Biochemist: The target is an SRPBCC domain-containing protein from Euzebya sp.

Target sequence: MPVDPHEAPVEVEVEVGCSPDHAWRLWTERMDVWWPPGKSVAGGDAEVVVEARPGGRIYERTPDGVEHDWGRVVATDPPHRIAFTWHLMFDAADATDVEVTFTPIADGTRVRVVHTGWDRLARERGTDVAAQRRDRNRAGWTAVTAAFRAAAGD

Starting minibinder: MYEKLEKLLKKYGSEEFLKLAVKNAKATKKWIEEKFDPEDPEIQAILAELDDAIEAGDDPFVLFMIASDAIDDAVAYENAK

Backbone model:
């Protein structure tokens, strides 16, 4: 079946100068360092936690201890791959699917984000809602992966 | 679209939720000033729009949206340069 253009995956990648193991740990253990403040509820004061195991949570915790779920880990293959459901600002029932891969290259690591599930969202919420959310997530991943690359550049 | 923000409004109440949104927007402004050239007219225009939203300070949903958009705009501009 041909893929409807507004249901096609969002694909964003950056190249960083560190090893896959370092990029993996920066992503999974130090998201609080590189995640931009305008892309979370608590801004720069939030701790961002990735429980990098199947069934683990991805969430921010404010200094007063309130937790705001962003998604849930489905699969990992450290240091090369983490897959998770993602709803960030939306209801968990409307979650979409993200895969992040960390592939060695000559001068470091290619970090690639693939974000899918737009066809399911279109069926459940309508094509206009899915298209807007897809476009906003493409812009968002472009911005947050740029911030990740900056943090990885040391 | 902003269902999590609606839950936060219910949790914190309107006064505290607005304070959170303003704090978030100010942190975003500082982040942009640190990561981009503050003398660049396009960066200045993005920061000015964020400043206007902070000064108006009366709609937390708009504040969260504008803060997120400011980051996206700054990155897109820098990538296109």
């Amino acid at each position: 079946m041909p893929v409807d253009p507004h249901e096609a995956p969002v694909e964003v990648e950056v190249e960083v100068g560190c090893s896959p193991d370092h990029a993996w740990r920066l992503w999974t253990e130090r998201m609080d360092v590189w995640w931009p403040p305008g892309k979370s509820v608590a801004g720069g004061d939030a701790e961002v936690v990735v429980e990098a195991r199947p069934g683990g949570r991805i969430y921010e915790r404010t200094p007063d201890g309130v937790e705001h779920d962003w998604g849930r880990v489905v699969a990992t293959d450290p240091p090369h791959r983490i897959a998770f459901t993602w709803h960030l600002m939306f209801d968990a029932a409307d979650a979409t699917d993200v895969e992040v891969t960390f592939t060695p290259i000559a001068d470091g690591t290619r970090v690639r984000v693939v974000h899918t599930g737009w066809d399911r969202l279109a069926r459940e919420r309508g094509t206009d809602v899915a298209a807007q959310r897809r476009d906003r997530n493409r812009a968002g991943w472009t911005a947050v992966t740029a911030a990740f690359r900056a943090a990885a550049g040391d | 679209m902003y269902e999590k923000l609606e839950k936060l409004l219910k949790k914190y109440g309107s006064e505290e939720f607005l304070k959170l949104a303003v704090k978030n927007a100010k942190a975003t402004k500082k982040w942009i000033e640190e990561k981009f050239d503050p003398e660049d007219p396009e960066i200045q225009a993005i920061l000015a729009e964020l400043d206007d939203a902070i000064e108006a300070g009366d709609d937390p949903f708009v504040l969260f949206m504008i803060a997120s958009d400011a980051i996206d705009d700054a990155v897109a501009y820098e990538n296109a340069k």

Structural biologist: Every structure here is computed, and every verdict on binding comes from a prediction rather than a measurement.

Biochemist: What does V75I do in the binder's fourth helix?

Structural biologist: The modelled interface deteriorates sharply. Val75 sits against target Thr142, Ala143 and Ala146, while isoleucine keeps only the alanines. Despite new contacts between binder Tyr12 and target His68, the extra carbon seems to fit this helical surface badly.

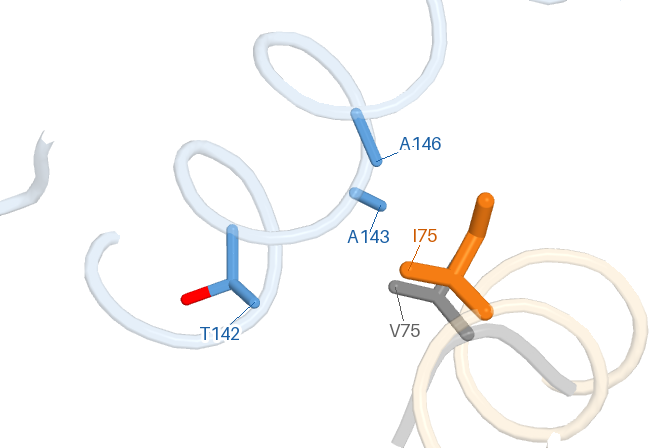
V75I beside target Thr142, Ala143 and Ala146, with the old side chain gray, the new orange and target residues blue. Each close-up shows one of several predicted models, with close polar atoms joined by dashes; the description keeps to bonds found in a majority of the models.

Biochemist: And M1R, Y12F and D72E together?

Structural biologist: That mutant is a poorer predicted binder. Arg1 loses methionine's packing against target Phe90, and Phe12 loses tyrosine's faint contacts. Glu72 keeps the salt bridge to target Lys39, but binder Ser68 loses its backbone hydrogen bond there.

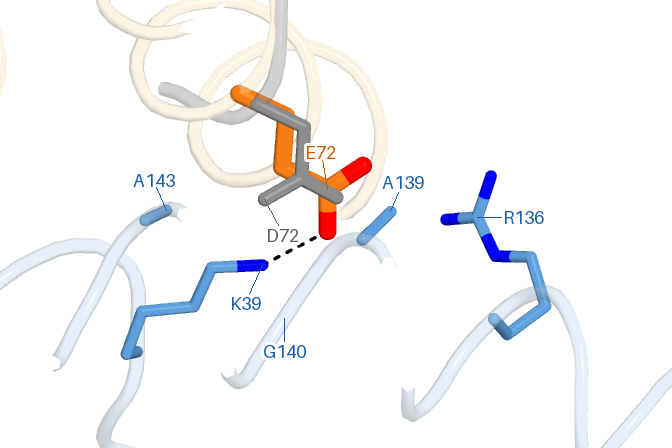
D72E with target Lys39, Arg136 and Ala139.

Biochemist: Y2F, near the amino terminus?

Structural biologist: Predicted binding is essentially unchanged. Neither ring holds a steady target contact in this setting, so the parent stays.

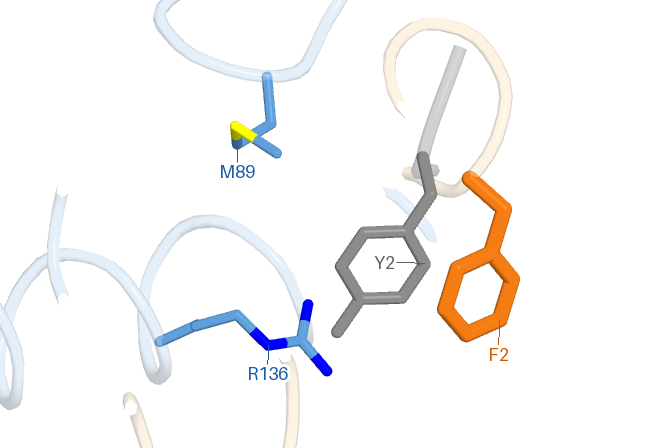
Y2F with target Met89 and Arg136.

Biochemist: What about Y12I with K23Y?

Structural biologist: It is predicted to bind worse. Tyr23, in the second helix, cannot replace lysine's salt bridge to target Asp45, and Ile12 only grazes target Asp64. The lost charge pair is a plausible cause.

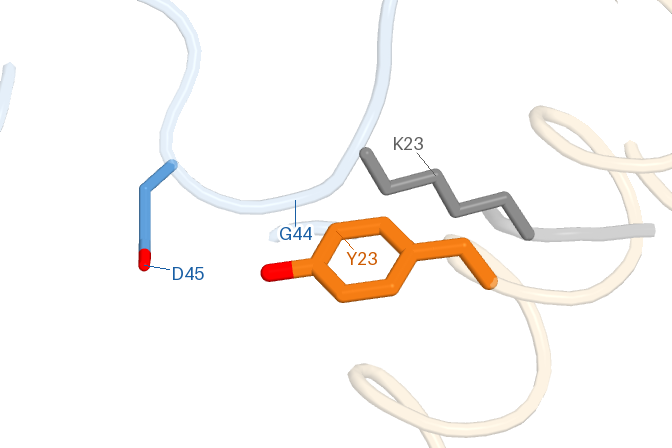
K23Y with target Gly44 and Asp45.

Biochemist: How do M1L, N24F and D72N fare?

Structural biologist: The modelled interface deteriorates badly, leaving no reliable placement for the binder. Asn24 hydrogen-bonds to the backbone of target Pro37 and Ser40, which a phenylalanine side chain cannot do, though the other substitutions may contribute.

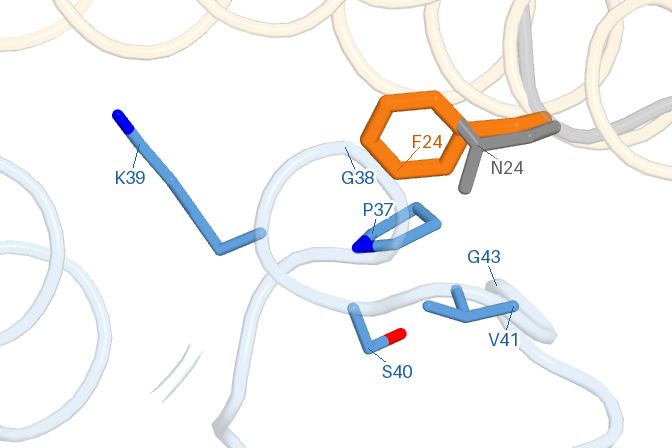
N24F laid onto the parent's pose, with target Pro37, Ser40 and neighbours.

Biochemist: S68V and D69S, side by side?

Structural biologist: They make a much poorer predicted binder. Val68 loses serine's hydrogen bonds to target Lys39, and Ser69 loses aspartate's salt bridge to target Arg136. Their separate costs are unknown.

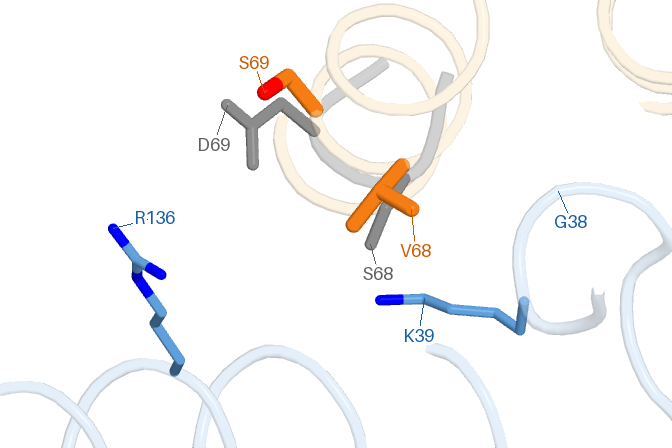
S68V and D69S with target Gly38, Lys39 and Arg136.

Biochemist: And D69K with V75M?

Structural biologist: This mutant is predicted to bind far worse, and its position is uncertain. Lysine could repel target Arg136, while methionine may crowd the patch that suits valine.

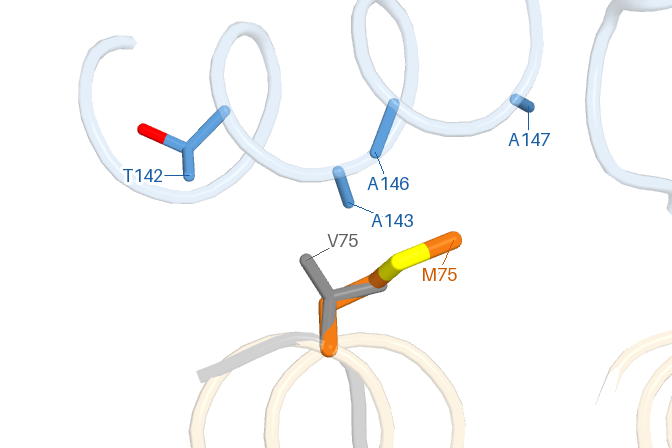
V75M with target Thr142, Ala143, Ala146 and Ala147.

Biochemist: What follows from K11V, Y12L and D72N?

Structural biologist: The modelled interface deteriorates. Val11 hardly reaches target Val66, where lysine's long chain rests, and Leu12 only brushes target Asp64. Asn72 trades the salt bridge to target Lys39 for a hydrogen bond.

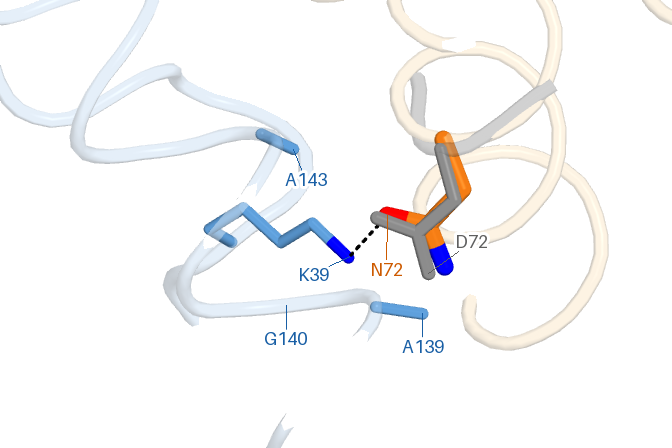
D72N with target Lys39, Ala139 and Ala143.

Biochemist: K23I alone?

Structural biologist: It is a poorer predicted binder. The salt bridge to target Asp45 disappears with nothing in its place. This single substitution supports the value of a positive charge here.

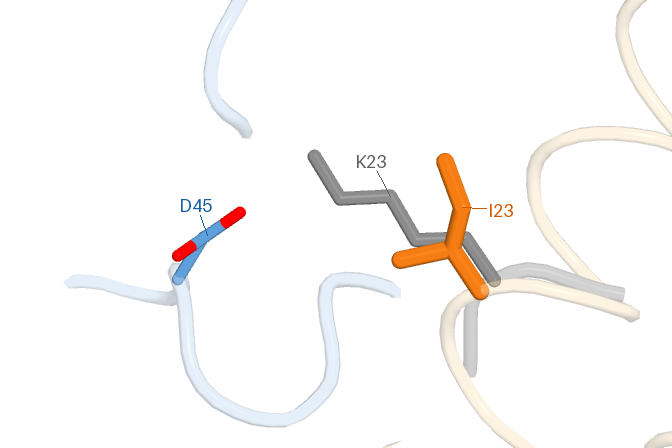
K23I with target Asp45.

Biochemist: Now I71V with D72N?

Structural biologist: The prediction scarcely moves. Val71 keeps isoleucine's packing against target Pro36 and Lys39, though not Gly38, and Asn72 hydrogen-bonds to that lysine. A neutral polar partner apparently suffices, so D72N alone is unlikely to explain the earlier losses.

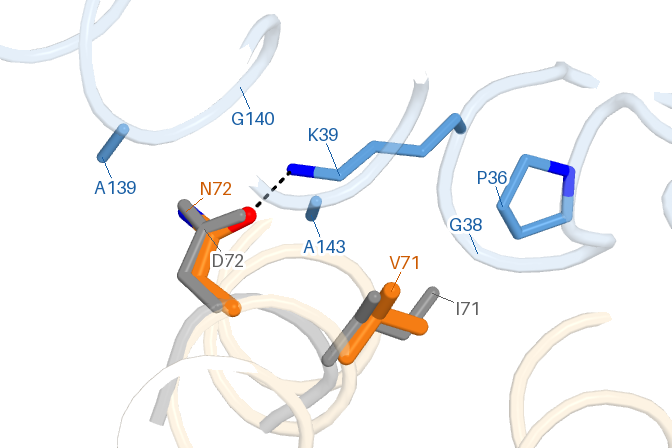
I71V and D72N with target Pro36, Gly38, Lys39 and Ala139.

Biochemist: What about I71D?

Structural biologist: Predicted binding is far worse, with no dependable arrangement of the complex. Ile71 covers target Pro36, Gly38 and Lys39, and burying a carboxylate against that loop is probably costly, even near a lysine.

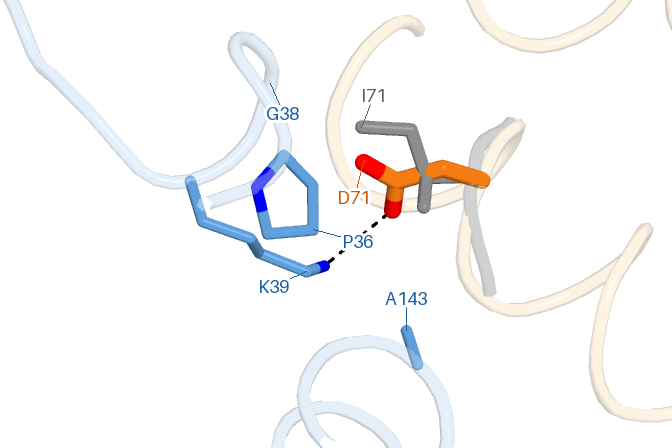
I71D with target Pro36, Gly38 and Lys39.

Biochemist: P41E and D72E?

Structural biologist: The modelled interface is about as good as the parent's. Binder position 41, in the third helix, has no steady target contact either way, and Glu72 preserves the salt bridge. Binder Ser68 again loses its backbone hydrogen bond, so the earlier D72E mutant probably suffers from M1R or Y12F.

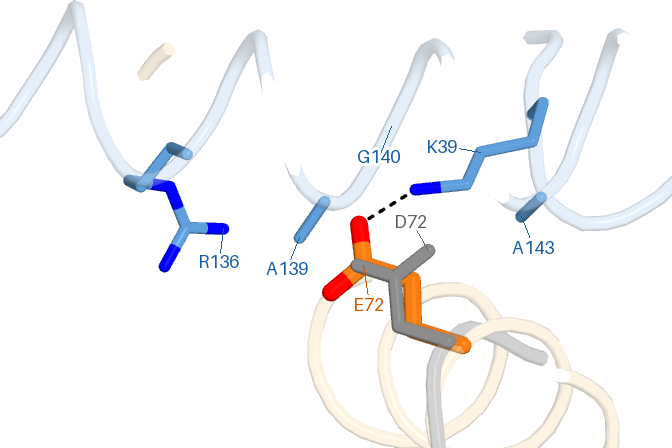
D72E with target Lys39, Ala139 and neighbours.

Biochemist: How about Y12W, F64I and V75I?

Structural biologist: The result is a far poorer predicted binder. Trp12 gains packing against target His68, but Ile64 leaves target Val41 for Met89, and Ile75 again loses target Thr142. V75I is damaging alone, so the other two are hard to judge.

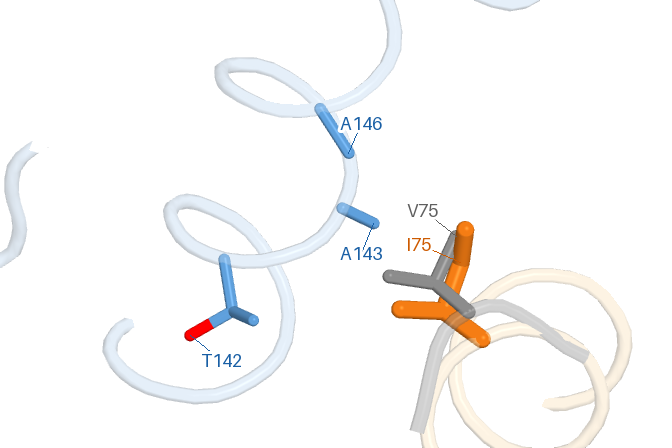
V75I with target Thr142, Ala143 and Ala146.

Biochemist: W31M with S68T?

Structural biologist: The modelled interface deteriorates severely, and no convincing binding mode emerges. Methionine lacks the broad ring that Trp31 lays against target Pro36, Pro37 and Ala147. Threonine keeps a hydroxyl, but its methyl may crowd target Lys39. Either could be responsible.

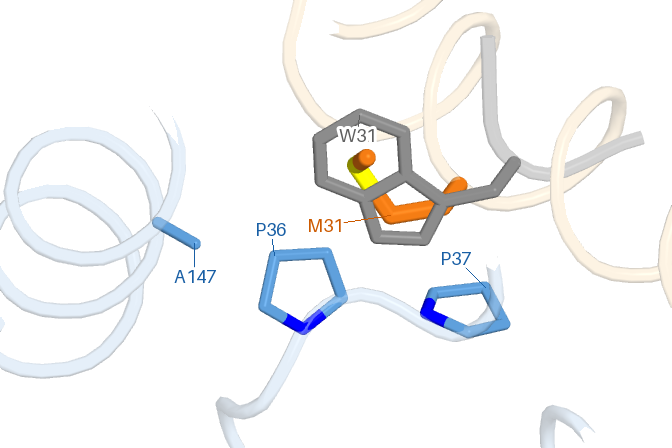
W31M with target Pro36, Pro37 and Ala147.

Biochemist: What do K35Q and F64Y give?

Structural biologist: A better predicted binder, which becomes the parent. Tyr64 keeps phenylalanine's packing against target Val41 and adds a hydrogen bond to its backbone. Gln35 only skims target Ala150, so the new hydroxyl is the likelier cause, though it is not isolated. Binder Asn24 loses its bond to target Pro37.

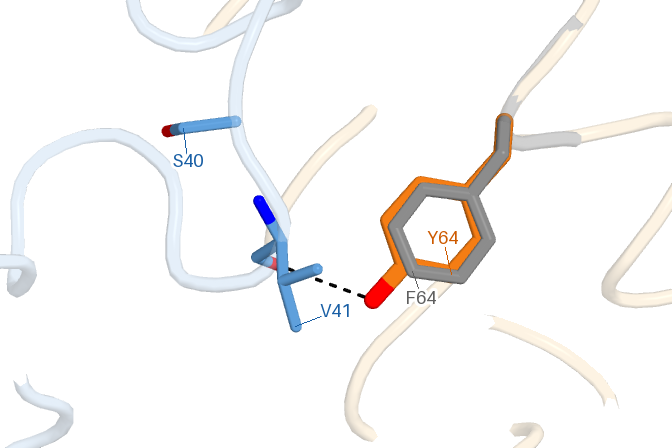
F64Y with target Ser40 and Val41.

Biochemist: On that parent, L8I and D69M?

Structural biologist: Predicted binding holds level, and neither is kept. Ile8 retains target Val41 and adds His68, while Met69 gives up the salt bridge to target Arg136. That bridge looks dispensable, unless the added packing offsets its loss.

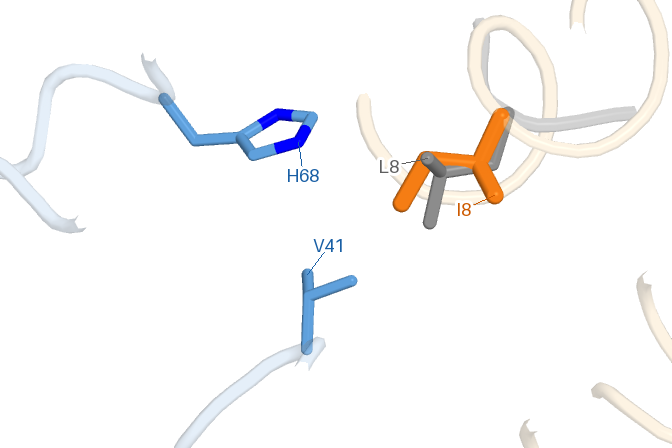
L8I with target Val41 and His68.

Biochemist: E3Y, L8V and N79Q?

Structural biologist: The modelled interface improves, and all three carry forward. Glu3 lies close to target Asp91, a like charge, whereas Tyr3 packs against both Asp91 and Phe90. Val8 still meets target Val41, and Gln79 lightly touches target Thr142 and Ala146. Relieved repulsion is a reasonable explanation, although the credit cannot be divided.

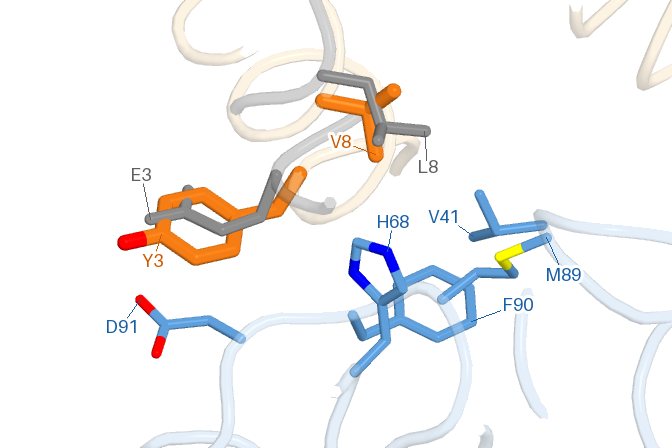
E3Y and L8V with target Val41, Phe90 and Asp91.

Biochemist: Then N24R?

Structural biologist: It is predicted to bind better and becomes the parent. Asn24 by now only brushes the target loop. Arginine hydrogen-bonds to the backbone of target Gly38 and Ser40 and packs against Gly38 and Gly43. Its reach and hydrogen-bond donors seem to outweigh the packing lost at binder Val8 and Ser68.

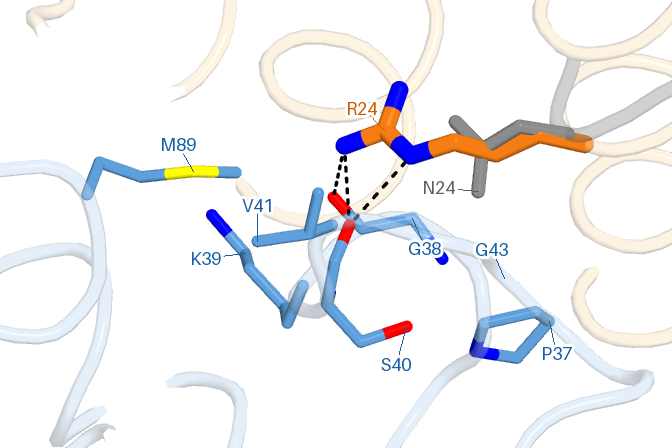
N24R with the target loop around Gly38, Ser40 and Gly43.

Biochemist: And I71Q?

Structural biologist: The modelled interface deteriorates. Gln71 gains a hydrogen bond to the backbone of target Gly38 and touches Pro36, but loses isoleucine's packing against Lys39, and binder Ser68 loses its backbone bond to that lysine. As with aspartate, polarity seems a poor exchange for hydrophobic packing here.

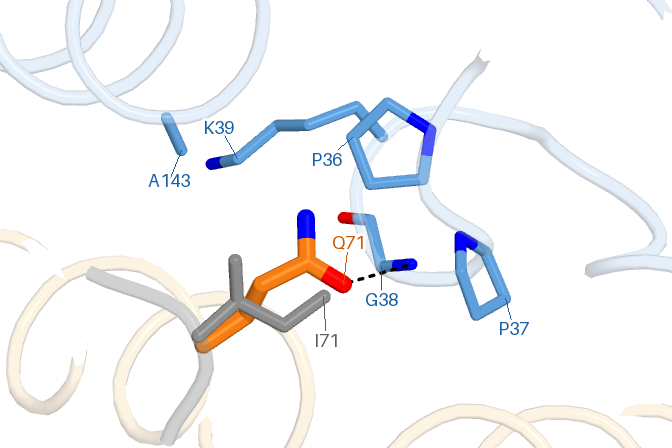
I71Q with target Pro36, Gly38 and Lys39.

Biochemist: Which design comes out best overall?

Structural biologist: The one carrying E3Y, L8V, N24R, K35Q, F64Y and N79Q. It has a confidently modelled interface and is predicted to bind far better than the starting design.

Final sequence: MYYKLEKVLKKYGSEEFLKLAVKRAKATKKWIEEQFDPEDPEIQAILAELDDAIEAGDDPFVLYMIASDAIDDAVAYEQAK

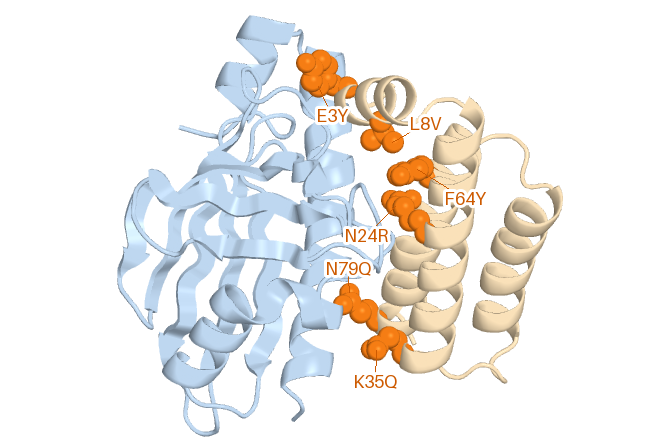
The final complex, with the target pale blue, the binder pale orange and side chains that differ from the start as orange spheres.

Biochemist: So what does this target want from a binder?

Structural biologist: The predictions favor close complementarity to the target loop from Pro36 to Asp45. Its backbone takes hydrogen bonds from binder Arg24, Thr28 and Tyr64, and its Asp45 pairs with binder Lys23. Target Lys39 suits a small hydroxyl at binder position 68 and an acid or amide at 72. Hydrophobic packing comes from Trp31 against the target's prolines, isoleucine or valine at 71, and compact Val75 against the target helix. Near the amino terminus, the final model has binder Tyr2, Tyr3 and Lys4 engaging the target loop from Leu88 to Asp91, with an uncharged aromatic apparently preferable to an acid at 3.

The clearest things to avoid are enlarging binder Val75, making position 71 polar and removing the charge at 23. Replacing binder Trp31, Ser68 or Tyr12, or putting phenylalanine at 24, also goes with worse predicted binding, though that evidence comes only from combined substitutions.